Editing a minibinder against a CoA-binding domain-containing protein

The binder covered a surface formed mainly by two helices and their neighbouring loops on a CoA-binding domain-containing protein from Streptosporangiaceae. Nonpolar side chains lay there alongside aspartates and arginines. Every structure and outcome described here was computed, and nothing was measured.

Target sequence: MTPSPAGVDTRNTGVDARSRHRPRPGTDARVCGPAGKLRGTERVGQDVDDRFADPRVISRLLDESKTWAFVGLRDDPSRTAYDQARLLQLRGRRIIPVHPAAETVLGELGYASLADVPDRMDVVGVYRRSEFAGQVVDEAIAAGAGAVWLPLGVVDPAAAERAAAAGLAVVMDRCPAVEWALRR

Starting binder, 69 residues: EEDEREIEILEIILEIAAKLMQSFALPPEKGEITPERRRILRRLFRLYMQVKKKLIKRRRRQARRRRRR

On the binder's first helix, Ile9 and Ile13 rested against target Leu87 and Trp180, while Leu20 and Phe24 met target Leu152. Its second helix reached target Leu152, Val178 and Ala181. Each round edited the best design so far, called the reference, and was judged against it.

Round 1 combined K19N in the first helix with T34N in a loop, and was predicted to be neutral. Binder Lys19 had formed a salt bridge with target Asp83 and a hydrogen bond to the backbone of target Ser78. The shorter, uncharged asparagine kept neither, and position 34 had no lasting contact either way. The pose shifted, and a new hydrogen bond from binder Arg5 to the backbone of target Leu90 may have compensated. Neither edit was kept.

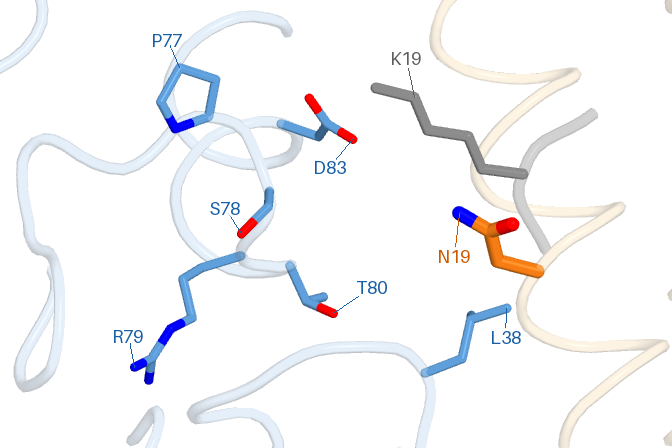
K19N, with the old side chain gray, the new one orange, and target residues including Ser78 and Asp83 blue. These views use one predicted model apiece and draw its polar contacts as dashes; the text follows the consensus of the predictions, so the two can differ.

Round 2 made R5N and I16Y in the first helix, a pair predicted to be strongly deleterious. Binder Arg5 had leaned on target Leu90, and Ile16 had fitted among target Asp83, Gln84 and Ala177. The edited binder could not be placed reliably, so its contacts were unknown. Tyrosine may have been too bulky, but neither edit was tested alone, and both were dropped.

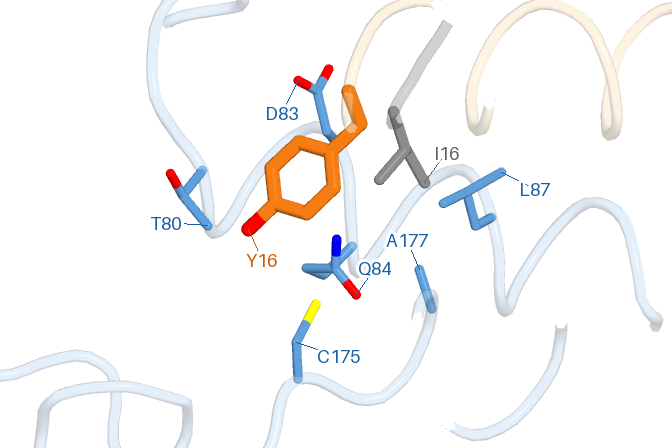
I16Y with target residues including Asp83, Gln84 and Ala177.

In round 3, I12T in the first helix and Q50R in the second were predicted to be beneficial. Binder Ile12 had lain against target Asp83 and Arg86, whereas Thr12, in a shifted pose, met Asp83 and Leu87. Binder Arg50 grazed target Leu182, where glutamine had made no lasting contact. A smaller, more polar residue plausibly suited the neighbourhood of an aspartate, though either edit could have supplied the gain. This design became the reference.

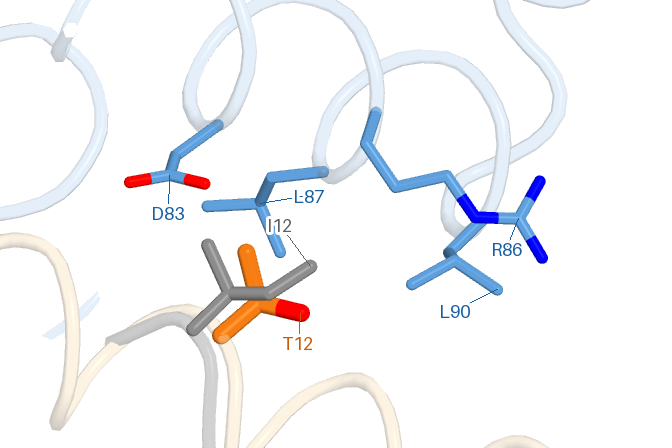
I12T beside target Asp83, Arg86, Leu87 and Leu90.

The first-helix edits of round 4, E15D and L20A, were predicted to be strongly deleterious and were discarded. Binder position 15 still held a negative charge near target Asp83. Binder Leu20 had covered target Leu152 and Cys175, which alanine no longer reached. Losing that bulk probably mattered, and new contacts in the shifted pose, including binder Leu44 on target Val178, did not rescue the pair.

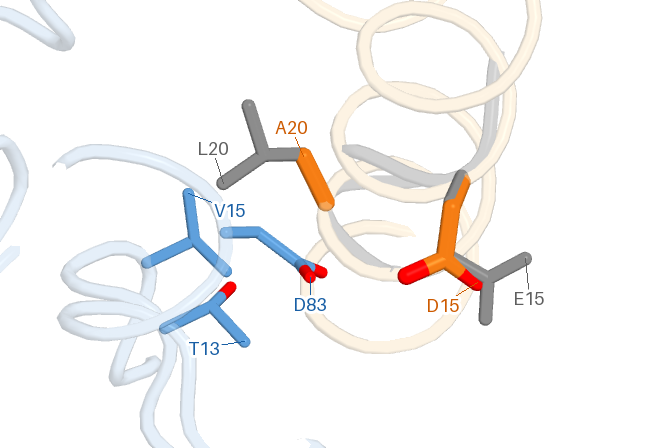
L20A and E15D with target Thr13, Val15 and Asp83, the old binder overlaid on the new pose.

Round 5 placed R5L and E8Y early in the first helix, with a strongly deleterious predicted effect. Binder Leu5 lost the contact arginine had made with target Leu90. Binder Tyr8 still touched Leu90, but replaced the glutamate's salt bridge to target Arg86 with a hydrogen bond. The pose shifted, bringing binder Arg43 near target Arg174. That repulsion or the lost packing may have outweighed contacts gained elsewhere. The reference stood.

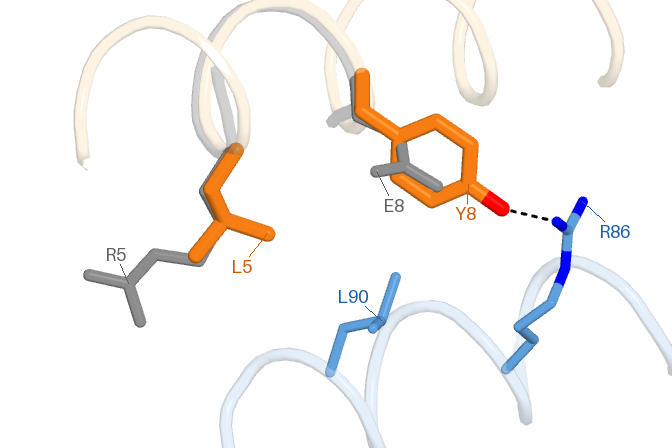
E8Y and R5L with target Arg86 and Leu90, the old binder overlaid on the new pose.

For round 6, E15D joined E36F in the second helix, and the prediction was deleterious. Binder Asp15, like the glutamate before it, sat near negatively charged target Asp83. Binder Phe36 removed a similar repulsion between Glu36 and target Asp173, but only brushed target Asp47 and Asp49 as the pose shifted. An aromatic ring is a poor partner for carboxylates, although E15D could also have been responsible. Both were set aside.

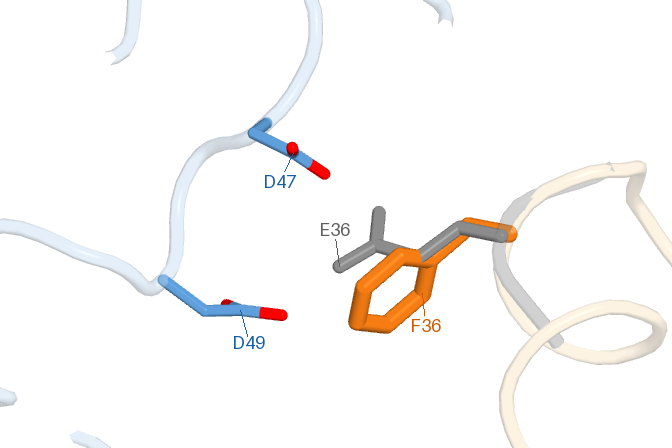
E36F with target Asp47 and Asp49, the old binder overlaid on the new pose.

Round 7 paired L20H with the loop edit T34E and was predicted to be neutral, leaving the reference unchanged. Despite a shift in pose, binder His20 lay against target Leu152 and Cys175 as leucine had, and position 34 still had no steady partner. The histidine ring apparently supplied bulk that alanine lacked.

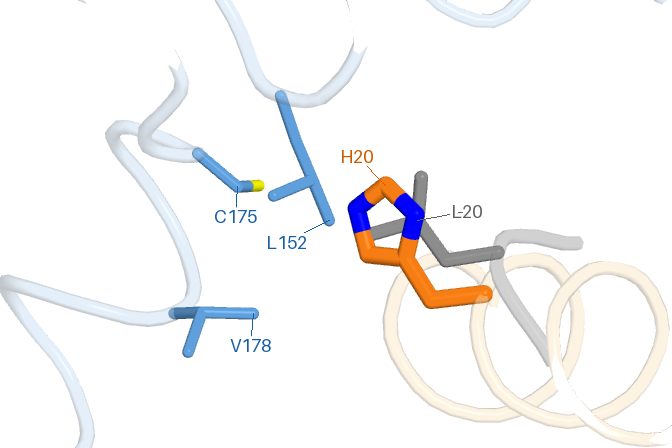
L20H beside target Leu152, Cys175 and Val178.

R43E and L47E, both in the second helix, were predicted to be strongly deleterious in round 8. Binder position 43 lost its light touch on target Leu182. Binder Leu47 had nestled among target Val178, Ala181 and Leu182, while Glu47 lost Ala181 and the binder adopted a different pose. Pressing a charge against nonpolar groups strips it of water, which may explain the loss. Neither edit was retained.

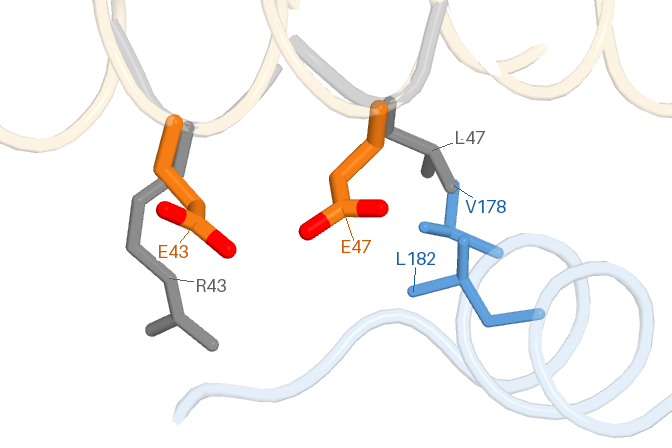
L47E and R43E with target Val178 and Leu182, the old binder overlaid on the new pose.

Round 9 tried K19N with L47Y, and this too was predicted to be strongly deleterious. Binder Asn19 gave up lysine's links to target Pro77, Ser78 and Asp83. In a shifted pose, binder Tyr47 met target Val178 and Leu182 but not Ala181. Because K19N had been tolerated in round 1, albeit on an earlier reference, the large tyrosine was the likelier cause. The pair was dropped.

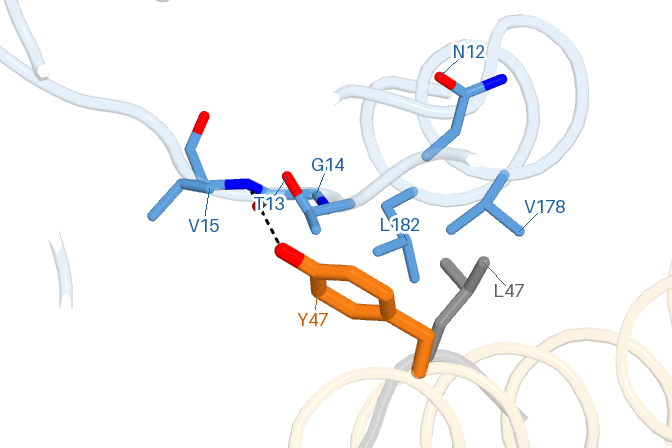
L47Y with target residues including Val178 and Leu182, the old binder overlaid on the new pose.

In round 10, the first-helix edit E6N accompanied L47K, giving a strongly deleterious prediction. Binder position 6 had no lasting contact before or after. Binder Lys47 left the nonpolar patch leucine had occupied and merely skimmed target Arg184. The shifted pose added contacts, including a salt bridge from binder Arg37 to target Asp173, but the reference stayed. Together, the three replacements suggested that position 47 needed a nonpolar side chain of about leucine's size.

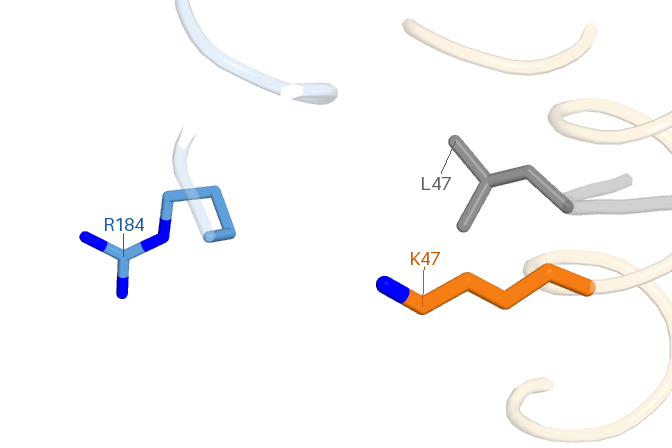
L47K with target Arg184, the old binder overlaid on the new pose.

Round 11 made E36K and R43M in the second helix, which were predicted to be beneficial. Where binder Glu36 had faced the like charge of target Asp173, Lys36 formed salt bridges with both Asp173 and Asp49. Binder Met43 settled onto target Val178 and Leu182, where arginine had only grazed the latter. The pose shifted, and binder Ile40 regained contact with target Leu152. Both edits seemed to match their surroundings better, though their contributions could not be separated. Both entered the reference.

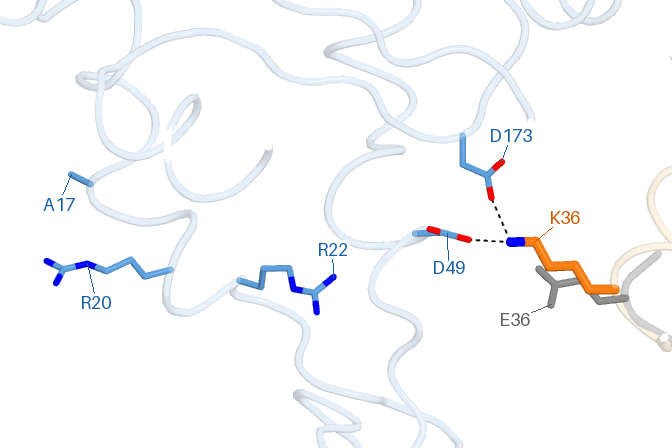
E36K with target residues including Asp49 and Asp173.

The prediction for round 12, E8M with K36H, was neutral. Binder Met8 lost the glutamate's contacts with target Arg86 and Leu90, binder His36 lost the salt bridges to target Asp49 and Asp173, and the pose was different. The contacts did not explain why this cost so little. The edits were not carried forward.

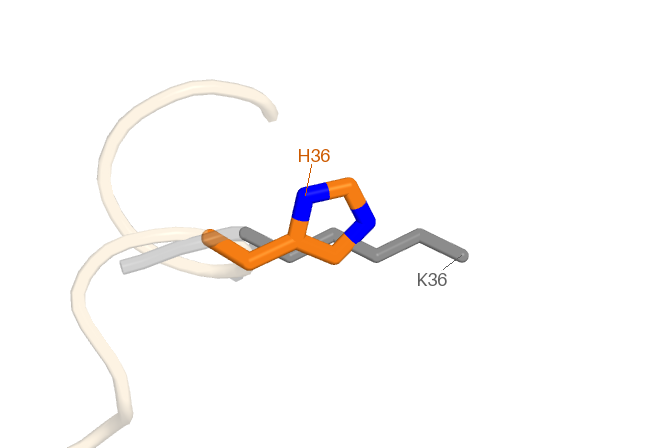
K36H, with the old binder overlaid on the new pose and no target residue near enough to draw.

Round 13 introduced K19R and F24L in the first helix and was likewise predicted to be neutral. In a different pose, binder Arg19 made none of lysine's contacts with target Pro77, Ser78 and Asp83, and binder Leu24 lacked phenylalanine's contact with target Leu152. Again the contacts left the outcome unexplained, and the reference remained.

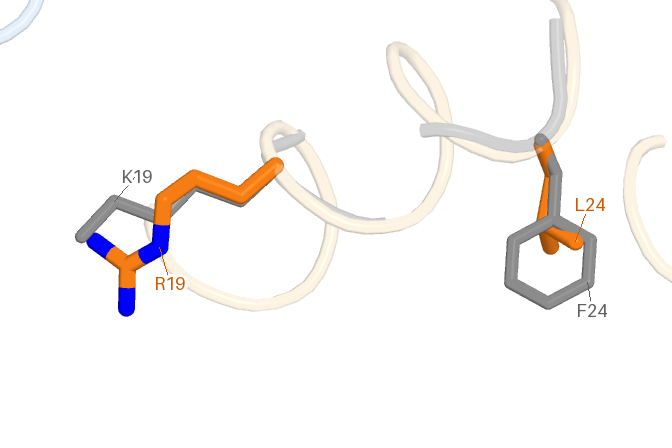
K19R and F24L, with the old binder overlaid on the new pose and no target residue near enough to draw.

In round 14, L20H and the loop edit L26Y were predicted to be neutral. Binder His20 preserved leucine's contacts with target Leu152 and Cys175, and position 26 had no steady partner in either form. Binder Thr12 and Lys19 lost some contacts at no evident cost. Neither edit was adopted.

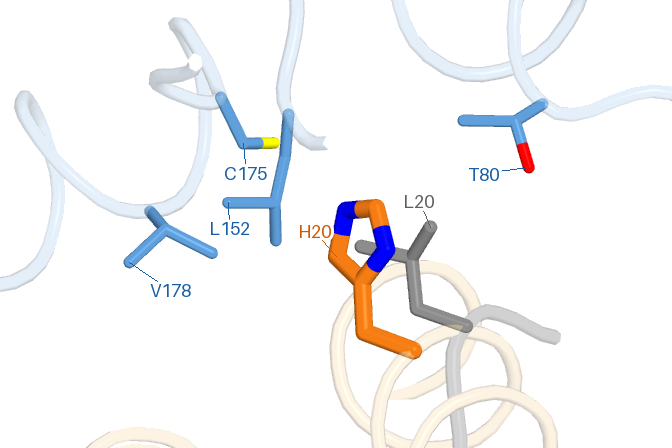
L20H beside target Thr80, Leu152, Cys175 and Val178.

Round 15 brought K19R and L20H together, with a neutral predicted effect. Binder Arg19 kept the salt bridge to target Asp83 and hydrogen-bonded to target Thr80 instead of the Pro77 and Ser78 backbone. Binder His20 again covered target Leu152 and Cys175, although binder Ile40 slipped off Leu152. Each replacement appeared to do much the same job as its predecessor, and the reference was retained.

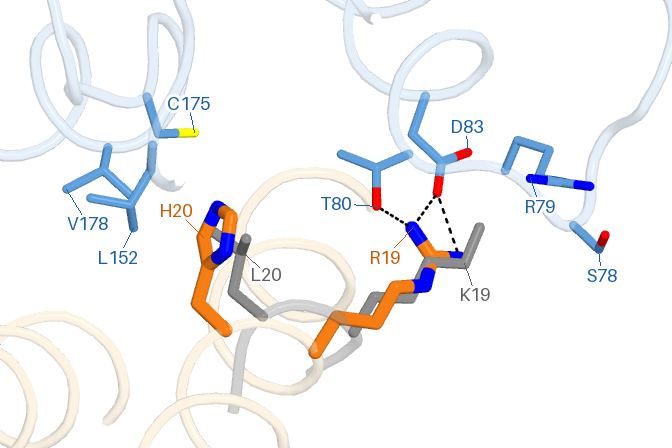
K19R and L20H with target residues including Thr80, Asp83, Leu152 and Cys175.

The best design was that of round 11, carrying I12T, Q50R, E36K and R43M. Together these were predicted to be strongly beneficial relative to the start, and the interface was modelled with confidence.

Final sequence: EEDEREIEILETILEIAAKLMQSFALPPEKGEITPKRRRILRMLFRLYMRVKKKLIKRRRRQARRRRRR

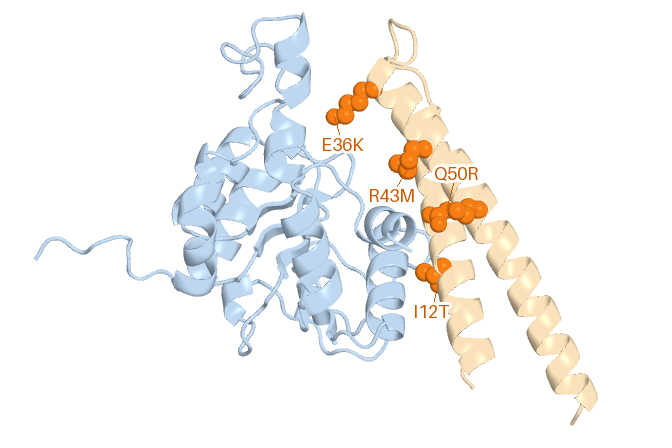
The final complex, with the target pale blue, the binder pale orange and the changed side chains as orange spheres.

Overall, the predictions favored a nonpolar core, with binder Ile9, Ile13 and Ile16 spanning target Leu87, Ala177 and Trp180, and binder Met43 and Leu47 on the patch around target Val178. Binder position 20 accepted leucine or histidine, both large enough to reach target Leu152 and Cys175. Around this core, the favored design placed a small polar residue at 12, lysine at 36 near target Asp49 and Asp173, and arginine at 50 hydrogen-bonding to the backbone of target Ala181. Salt bridges from binder positions 8, 19 and 36 could nevertheless be lost without a clear predicted penalty. With the caution that all edits came in pairs, the predictions argued against charge or tyrosine at 47 and alanine at 20, and less certainly against tyrosine at 8 or 16, aspartate at 15, or replacing Arg5.